# Fitting a nanobody to a *Vibrio cholerae* lipoprotein

A surface that mixes hydrocarbon side chains, tyrosine rings and acidic groups poses a chemical problem: a binder must cover the nonpolar parts without leaving buried polar atoms short of partners. The site considered here, on a J517_1871 family lipoprotein from *Vibrio cholerae*, is such a surface. All structures and binding effects below come from computation, and none is a laboratory measurement.

Target sequence: MKQLSLLGILIALGGCASPIDDVLNNRFSQIQAQPVPVALVGTWVGSVGPYLVTMQFGEDGKGTYHYTYLGTPIVQQTKYSSGEVFVEDGTRILVIDAKAQAITVKSPHGGDAFILNRE

Starting nanobody: EVQLVESGGGVVQPGGSLRLSCAASGFNISGYPMAWYRQAAGIERELIASIIYRGKLLYVDSVKGRFTISRDNSENTMYLQMNSLRAEDTGLYYCARPFVPFHFYIYWGQGTLVTVSS

Numbering runs sequentially along each chain, without an antibody scheme, and residues belong to the nanobody unless assigned to the target. CDR1, CDR2 and CDR3 are its binding loops. Each design is built from, and compared with, the best design so far. At first that is the starting nanobody, which cannot be placed reliably on the target.

## Ser28, Thr100 and Ile102

Serine in place of Asn28 in CDR1, with threonine in place of Val100 and isoleucine in place of Phe102 in CDR3, is predicted to be harmful. Neither version has a dependable placement, so contacts cannot explain why. The starting design stays.

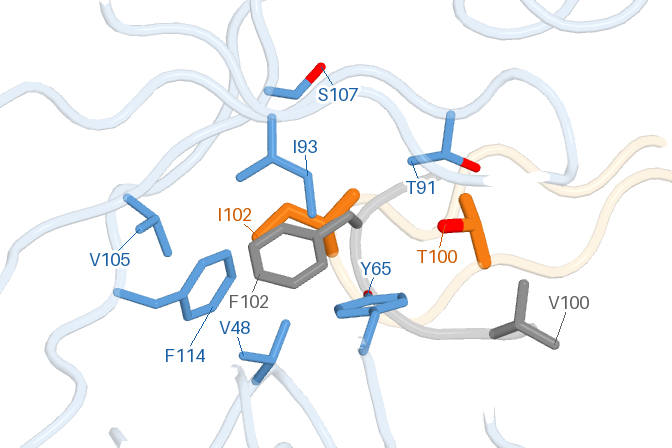
Ile102 and Thr100 near target Val48, Tyr65 and Phe114, with old side chains gray, new ones orange and target residues blue. Dashes in these pictures mark polar contacts in a single prediction; the text follows the consensus of the predictions, so the two can differ.

## Ile33 and Gln103

Isoleucine in place of Pro33 in CDR1 and glutamine in place of His103 in CDR3 are predicted to be advantageous. A credible complex emerges: Ile33 rests against target Tyr69, and Gln103 hydrogen-bonds to target Thr91. Hydrocarbon meets a ring and an amide finds a polar partner, so either mutation could be responsible. Both are kept.

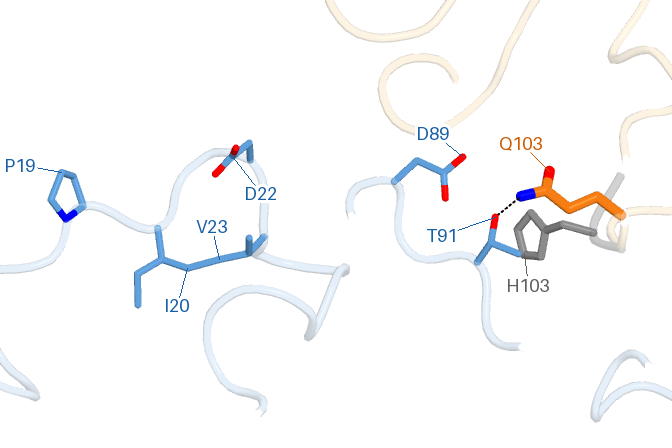
Glutamine in place of His103, with target Pro19, Ile20 and Thr91.

## Val33, Lys99 and Asp106

Valine in place of Ile33, lysine in place of Phe99 and aspartate in place of Ile106 are together predicted to be damaging, and are dropped. The placement becomes uncertain. Previously Ile33 met target Tyr69, and Phe99 lay along target Gly49, Pro50 and Tyr51, while Ile106 had no regular partner. Lost nonpolar contact is one possible cause.

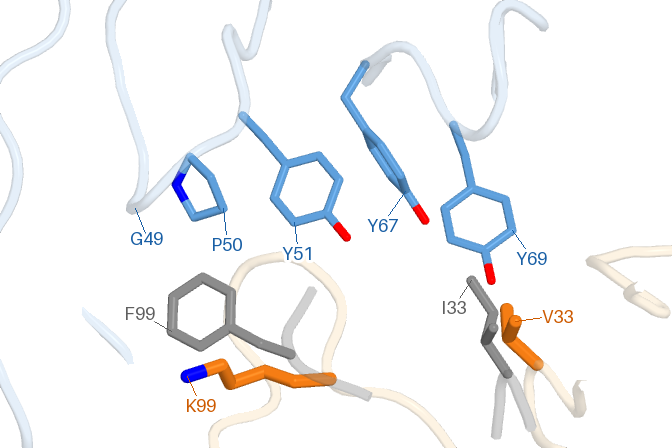
Lys99 and Val33, with target Pro50, Tyr51 and Tyr69.

## Trp52, Asn53, Met100 and Val102

Severe harm is predicted for tryptophan in place of Ile52, asparagine in place of Tyr53, methionine in place of Val100 and valine in place of Phe102. No reliable complex remains, and the set is discarded. In CDR2, Ile52 had touched target Tyr69 and Ile74, and Tyr53 had hydrogen-bonded to target Glu88. Val100 made only light contact, but Phe102 sat among target Val48, Tyr65, Ile93, Val105 and Lys106, a pocket that valine may be too small to fill.

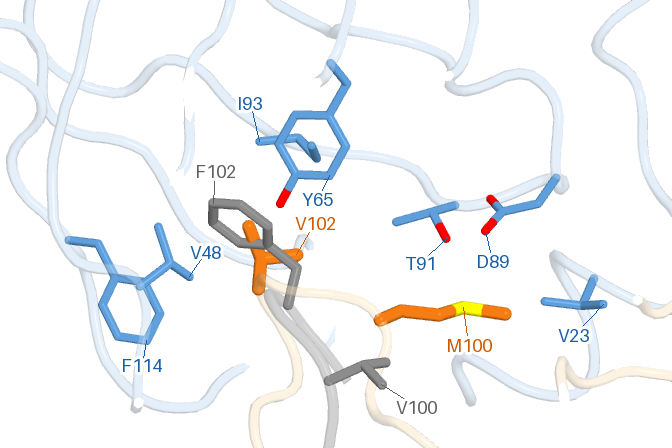
Val102 and Met100, with target Val48, Tyr65 and Ile93.

## His32

Histidine in place of Tyr32 in CDR1 is predicted to be helpful and is carried forward. The tyrosine had no consistent partner, whereas histidine leans on target Val23. Ile33 also gains target Ile74, and Val100 gains target Tyr67, suggesting that the smaller ring lets the loops settle closer.

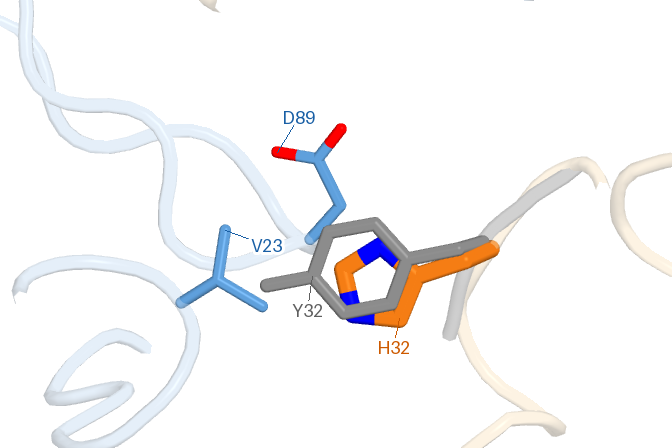
Histidine in place of Tyr32 near target Val23 and Asp89, with the old binder overlaid on the new pose.

## Pro100 and Glu104

In CDR3, proline in place of Val100 and glutamate in place of Phe104 are predicted to be harmful. Valine's contact with target Tyr67 dwindles to light touches. Phe104 had covered target Val48 and Phe114, while glutamate only grazes target Asp112, a like charge. Looser packing may explain the result, and neither mutation stays.

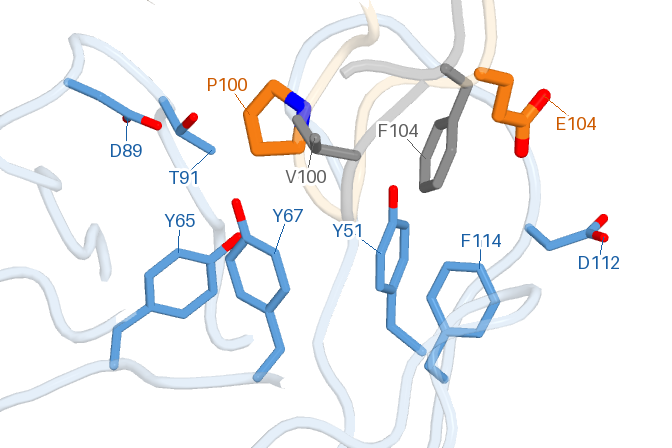
Glu104 and Pro100, with target Tyr67, Asp112 and Phe114.

## His53

Histidine in place of Tyr53 is predicted to be tolerated, without clear gain. It preserves contact with target Gln76 but loses the hydrogen bond to target Glu88, which therefore seems dispensable. Tyr53 remains.

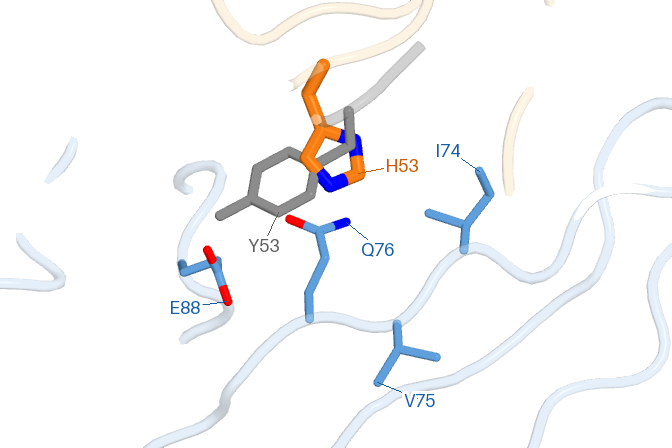
Histidine in place of Tyr53, with target Gln76 and Glu88.

## Phe50, Asn98, Ile100 and Lys107

Phenylalanine in place of Ser50, asparagine in place of Pro98, isoleucine in place of Val100 and lysine in place of Tyr107 are predicted to be very damaging. The nanobody no longer docks convincingly. Ser50 had hydrogen-bonded to target Tyr69, which Pro98 also touched, while Val100 met target Tyr67 and Tyr107 met target Ile20. With so much disturbed, no single mutation can be blamed, and all are dropped.

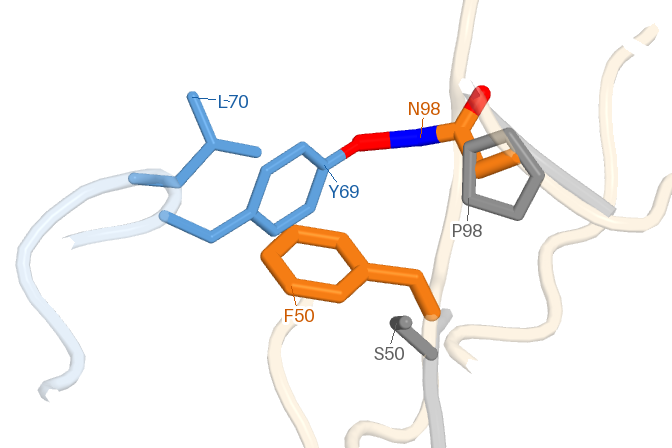
Phe50 and Asn98, with target Tyr69 and Leu70.

## Thr56 and Tyr97

An advantage is predicted for threonine in place of Lys56 in CDR2 with tyrosine in place of Arg97 in CDR3, and both are kept. Arginine only brushed target Ile20, whereas tyrosine lies against target Ile20 and Val23. A ring plausibly suits this nonpolar helix better than a charge. Thr56 loosens contact with target Thr72, and Tyr53 and Gln103 gain hydrogen bonds to the target backbone. The gain comes despite losing Arg54's salt bridge to target Glu88 and Val100's packing against target Tyr67.

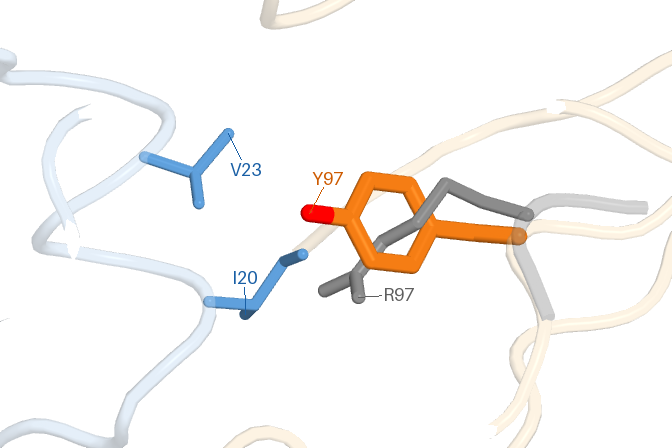
Tyrosine in place of Arg97, with target Ile20 and Val23.

## Leu31, Ile58 and Lys99

Leucine in place of Gly31, isoleucine in place of Leu58 and lysine in place of Phe99 are predicted to be highly advantageous, giving a new best design so far. Leu31 skims the target, and Ile58 keeps leucine's partners, target Tyr69 and Leu70. Lys99 gives up the ring's packing but retains the backbone hydrogen bond to target Tyr51. Thr56 settles against target Thr72 and Val100 regains target Tyr67, while Leu47 leaves target Leu70. These modest shifts do not explain so large a gain.

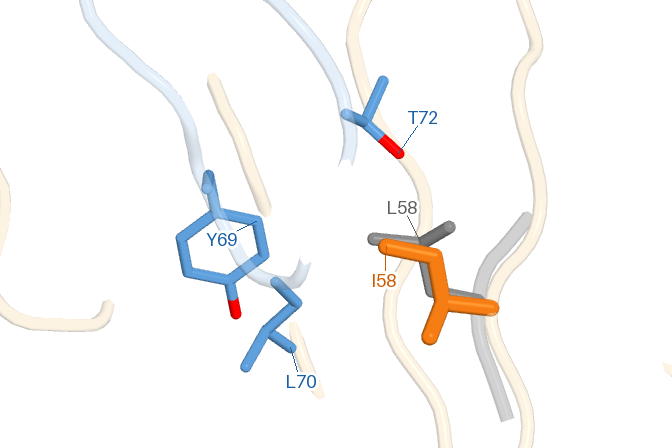
Isoleucine in place of Leu58, with target Tyr69, Leu70 and Thr72.

## Leu27

Leucine in place of Phe27 in CDR1 is predicted to be harmless, but no better. Contact with target Val23 and Leu24 thins, so the full ring appears unnecessary. Phe27 is retained.

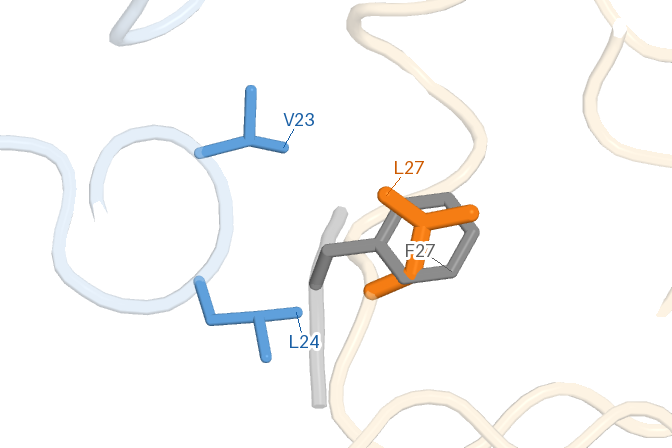
Leucine in place of Phe27, with target Val23 and Leu24.

## Leu33, Leu50 and Val103

Leucine in place of both Ile33 and Ser50, with valine in place of Gln103, is predicted to be very harmful. Position 33 loses target Tyr69 and Ile74. Leu50 still touches target Tyr69 but lacks a hydroxyl to bond with it, and Val103 forfeits hydrogen bonds to the backbone of target Pro19 and Ile20. Ile52 and Ile58 also leave target Tyr69, so a poorer fit around that ring is a plausible cause. The set is rejected.

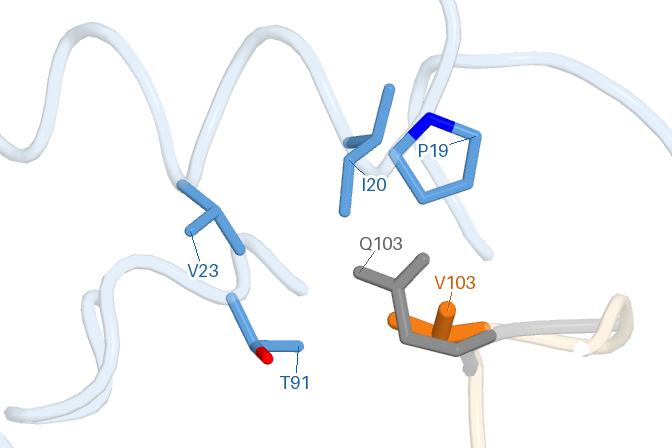
Valine in place of Gln103, with target Pro19 and Ile20.

## Arg105

Arginine in place of Tyr105 in CDR3 is predicted to be neutral and is not adopted. Neither side chain engages the target consistently, which probably explains the indifference.

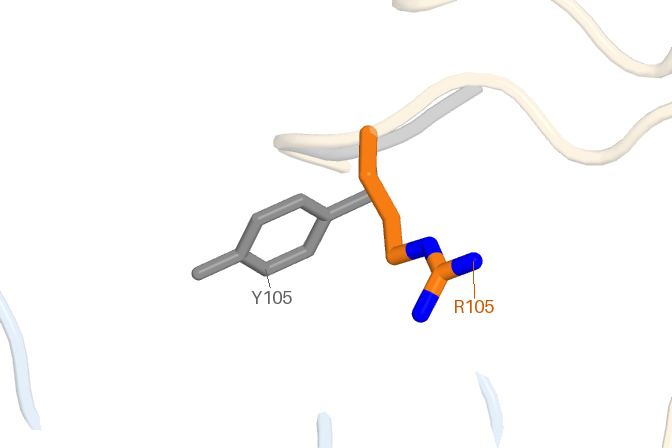
Arginine in place of Tyr105, with no target residue near enough to draw.

## Lys56, Arg97, Pro99 and Thr100

Damage is predicted from lysine in place of Thr56, arginine in place of Tyr97, proline in place of Lys99 and threonine in place of Val100. Positions 56, 99 and 100 keep their partners. However, position 97 and Gln103 lose target Ile20, and Phe27 loses target Leu24. A weaker hold on the helix may outweigh the contacts gained elsewhere. None is kept.

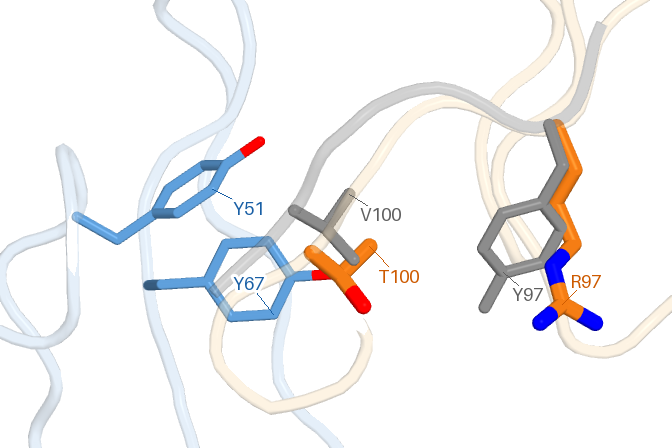
Thr100 and Arg97, with target Tyr51 and Tyr67 and the old binder overlaid on the new pose.

## Tyr27, Gln31, Trp102 and Tyr103

Tyrosine in place of Phe27, glutamine in place of Leu31, tryptophan in place of Phe102 and tyrosine in place of Gln103 are predicted to be severely damaging, and are discarded. Tyr27 loses target Leu24, and Gln31 stays peripheral. Trp102 adds a hydrogen bond to target Tyr65, and Tyr103 trades its helix bonds for one to target Thr91. Yet Pro101 loses target Val48 and its backbone bond to target Tyr65, and Val100 loses target Tyr67. The larger rings may displace their neighbors.

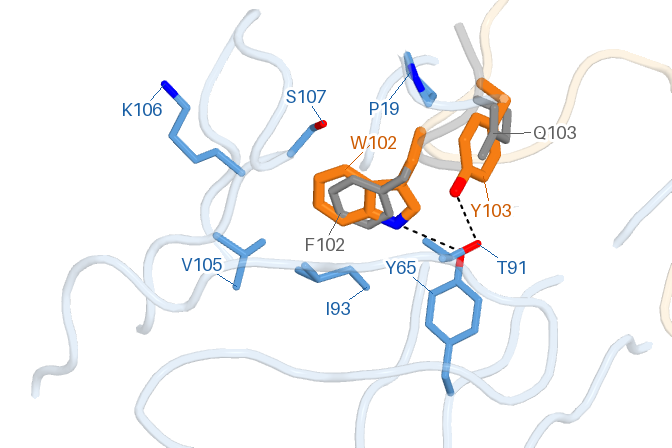
Trp102 and Tyr103, with target Pro19, Tyr65 and Thr91.

## Arg31

Arginine in place of Leu31 is predicted to be tolerated, with no real benefit. Like leucine, it only brushes target Asp89, and no salt bridge appears despite the opposite charges. Leu31 stays.

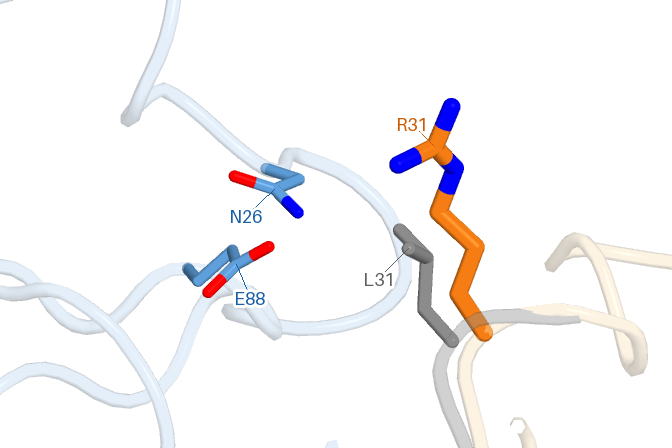
Arginine in place of Leu31, with target Asn26 and Glu88.

## Ser53, Thr57, Ile103 and Pro104

Serine in place of Tyr53, threonine in place of Leu57, isoleucine in place of Gln103 and proline in place of Phe104 are predicted to be helpful, and all are kept. Ile103 lies against target Pro19 and Ile20 without glutamine's hydrogen bonds. Ser53 scarcely reaches target Gln76, position 57 remains out of contact, and Pro104 gives up target Pro19 and Phe114. Isoleucine may suit the nonpolar helix and proline may stiffen CDR3, but the contacts alone do not explain the gain.

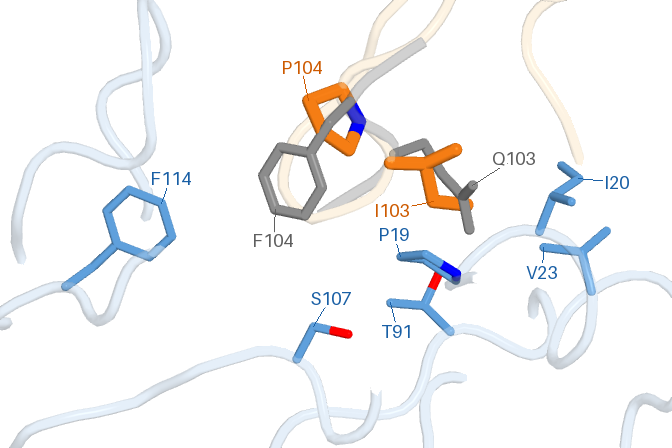
Ile103 and Pro104, with target Pro19, Ile20 and Phe114.

## Phe50 and Met101

Phenylalanine in place of Ser50 and methionine in place of Pro101 are predicted to be harmful. Phe50 reaches more of the target but sacrifices the hydrogen bond to its Tyr69. Met101 gains target Ile93 but loses target Tyr51, Val53 and Tyr67, along with the backbone bond to target Tyr65. Bulk seems a poor exchange for these specific interactions, and both mutations are dropped.

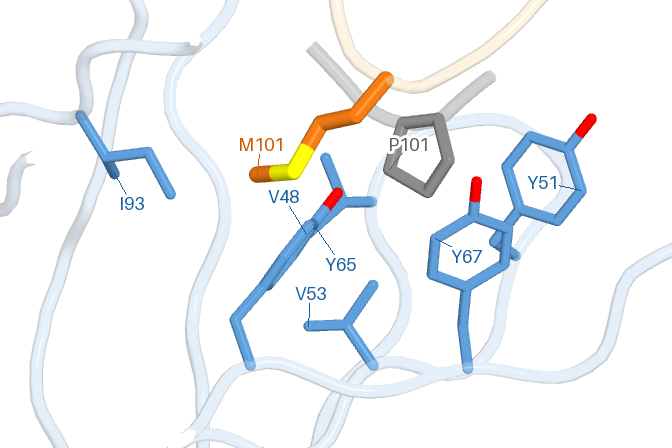
Methionine in place of Pro101, with target Val48, Tyr65 and Tyr67.

## Glu26 and Asn107

Glutamate in place of Gly26 in CDR1 and asparagine in place of Tyr107 in CDR3 are predicted to be harmless, but no improvement. Position 26 remains marginal, and Asn107 still meets target Ile20, whose backbone gains a hydrogen bond from Tyr105. Neither mutation is adopted.

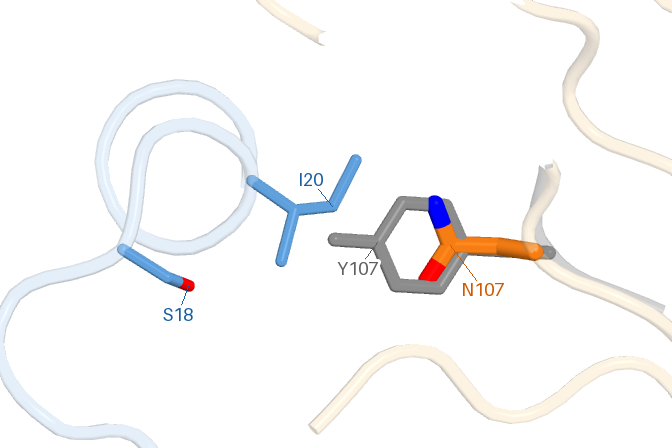
Asparagine in place of Tyr107, with target Ser18 and Ile20.

## What this target wants from a binder

The best design overall is the one that introduces Ser53, Thr57, Ile103 and Pro104. It also carries Leu31, His32, Ile33, Thr56, Ile58, Tyr97 and Lys99. It is predicted to be far better than the start, with a confidently modelled interface.

Final sequence: EVQLVESGGGVVQPGGSLRLSCAASGFNISLHIMAWYRQAAGIERELIASIISRGTTIYVDSVKGRFTISRDNSENTMYLQMNSLRAEDTGLYYCAYPKVPFIPYIYWGQGTLVTVSS

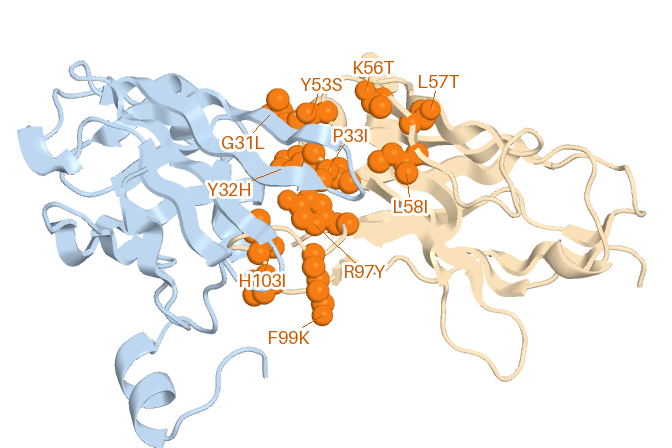
The final complex, with the target pale blue, the nanobody pale orange and side chains that differ from the start as orange spheres.

The predictions favor a nonpolar CDR3 tip against the target's strands: Val100 on target Tyr67, Pro101 with its backbone bond to target Tyr65, and Phe102 in the pocket lined by target Val48, Ile93, Val105 and Phe114. They also favor surrounding target Tyr69 with Ile33, Ile58, Pro98 and the small hydrogen-bonding Ser50. The target's helix appears to prefer rings and hydrocarbon, supplied by His32, Tyr97 and Ile103. Position 99 contacts the target through its backbone, and positions 27, 31, 53 and 105 allow some variation.

The predictions disfavor designs with bulk at position 50, arginine at 97, or replacements for Pro101 or Phe102. Most of these preferences are inferred from combined mutations, since His32 is the only predicted improvement tested alone.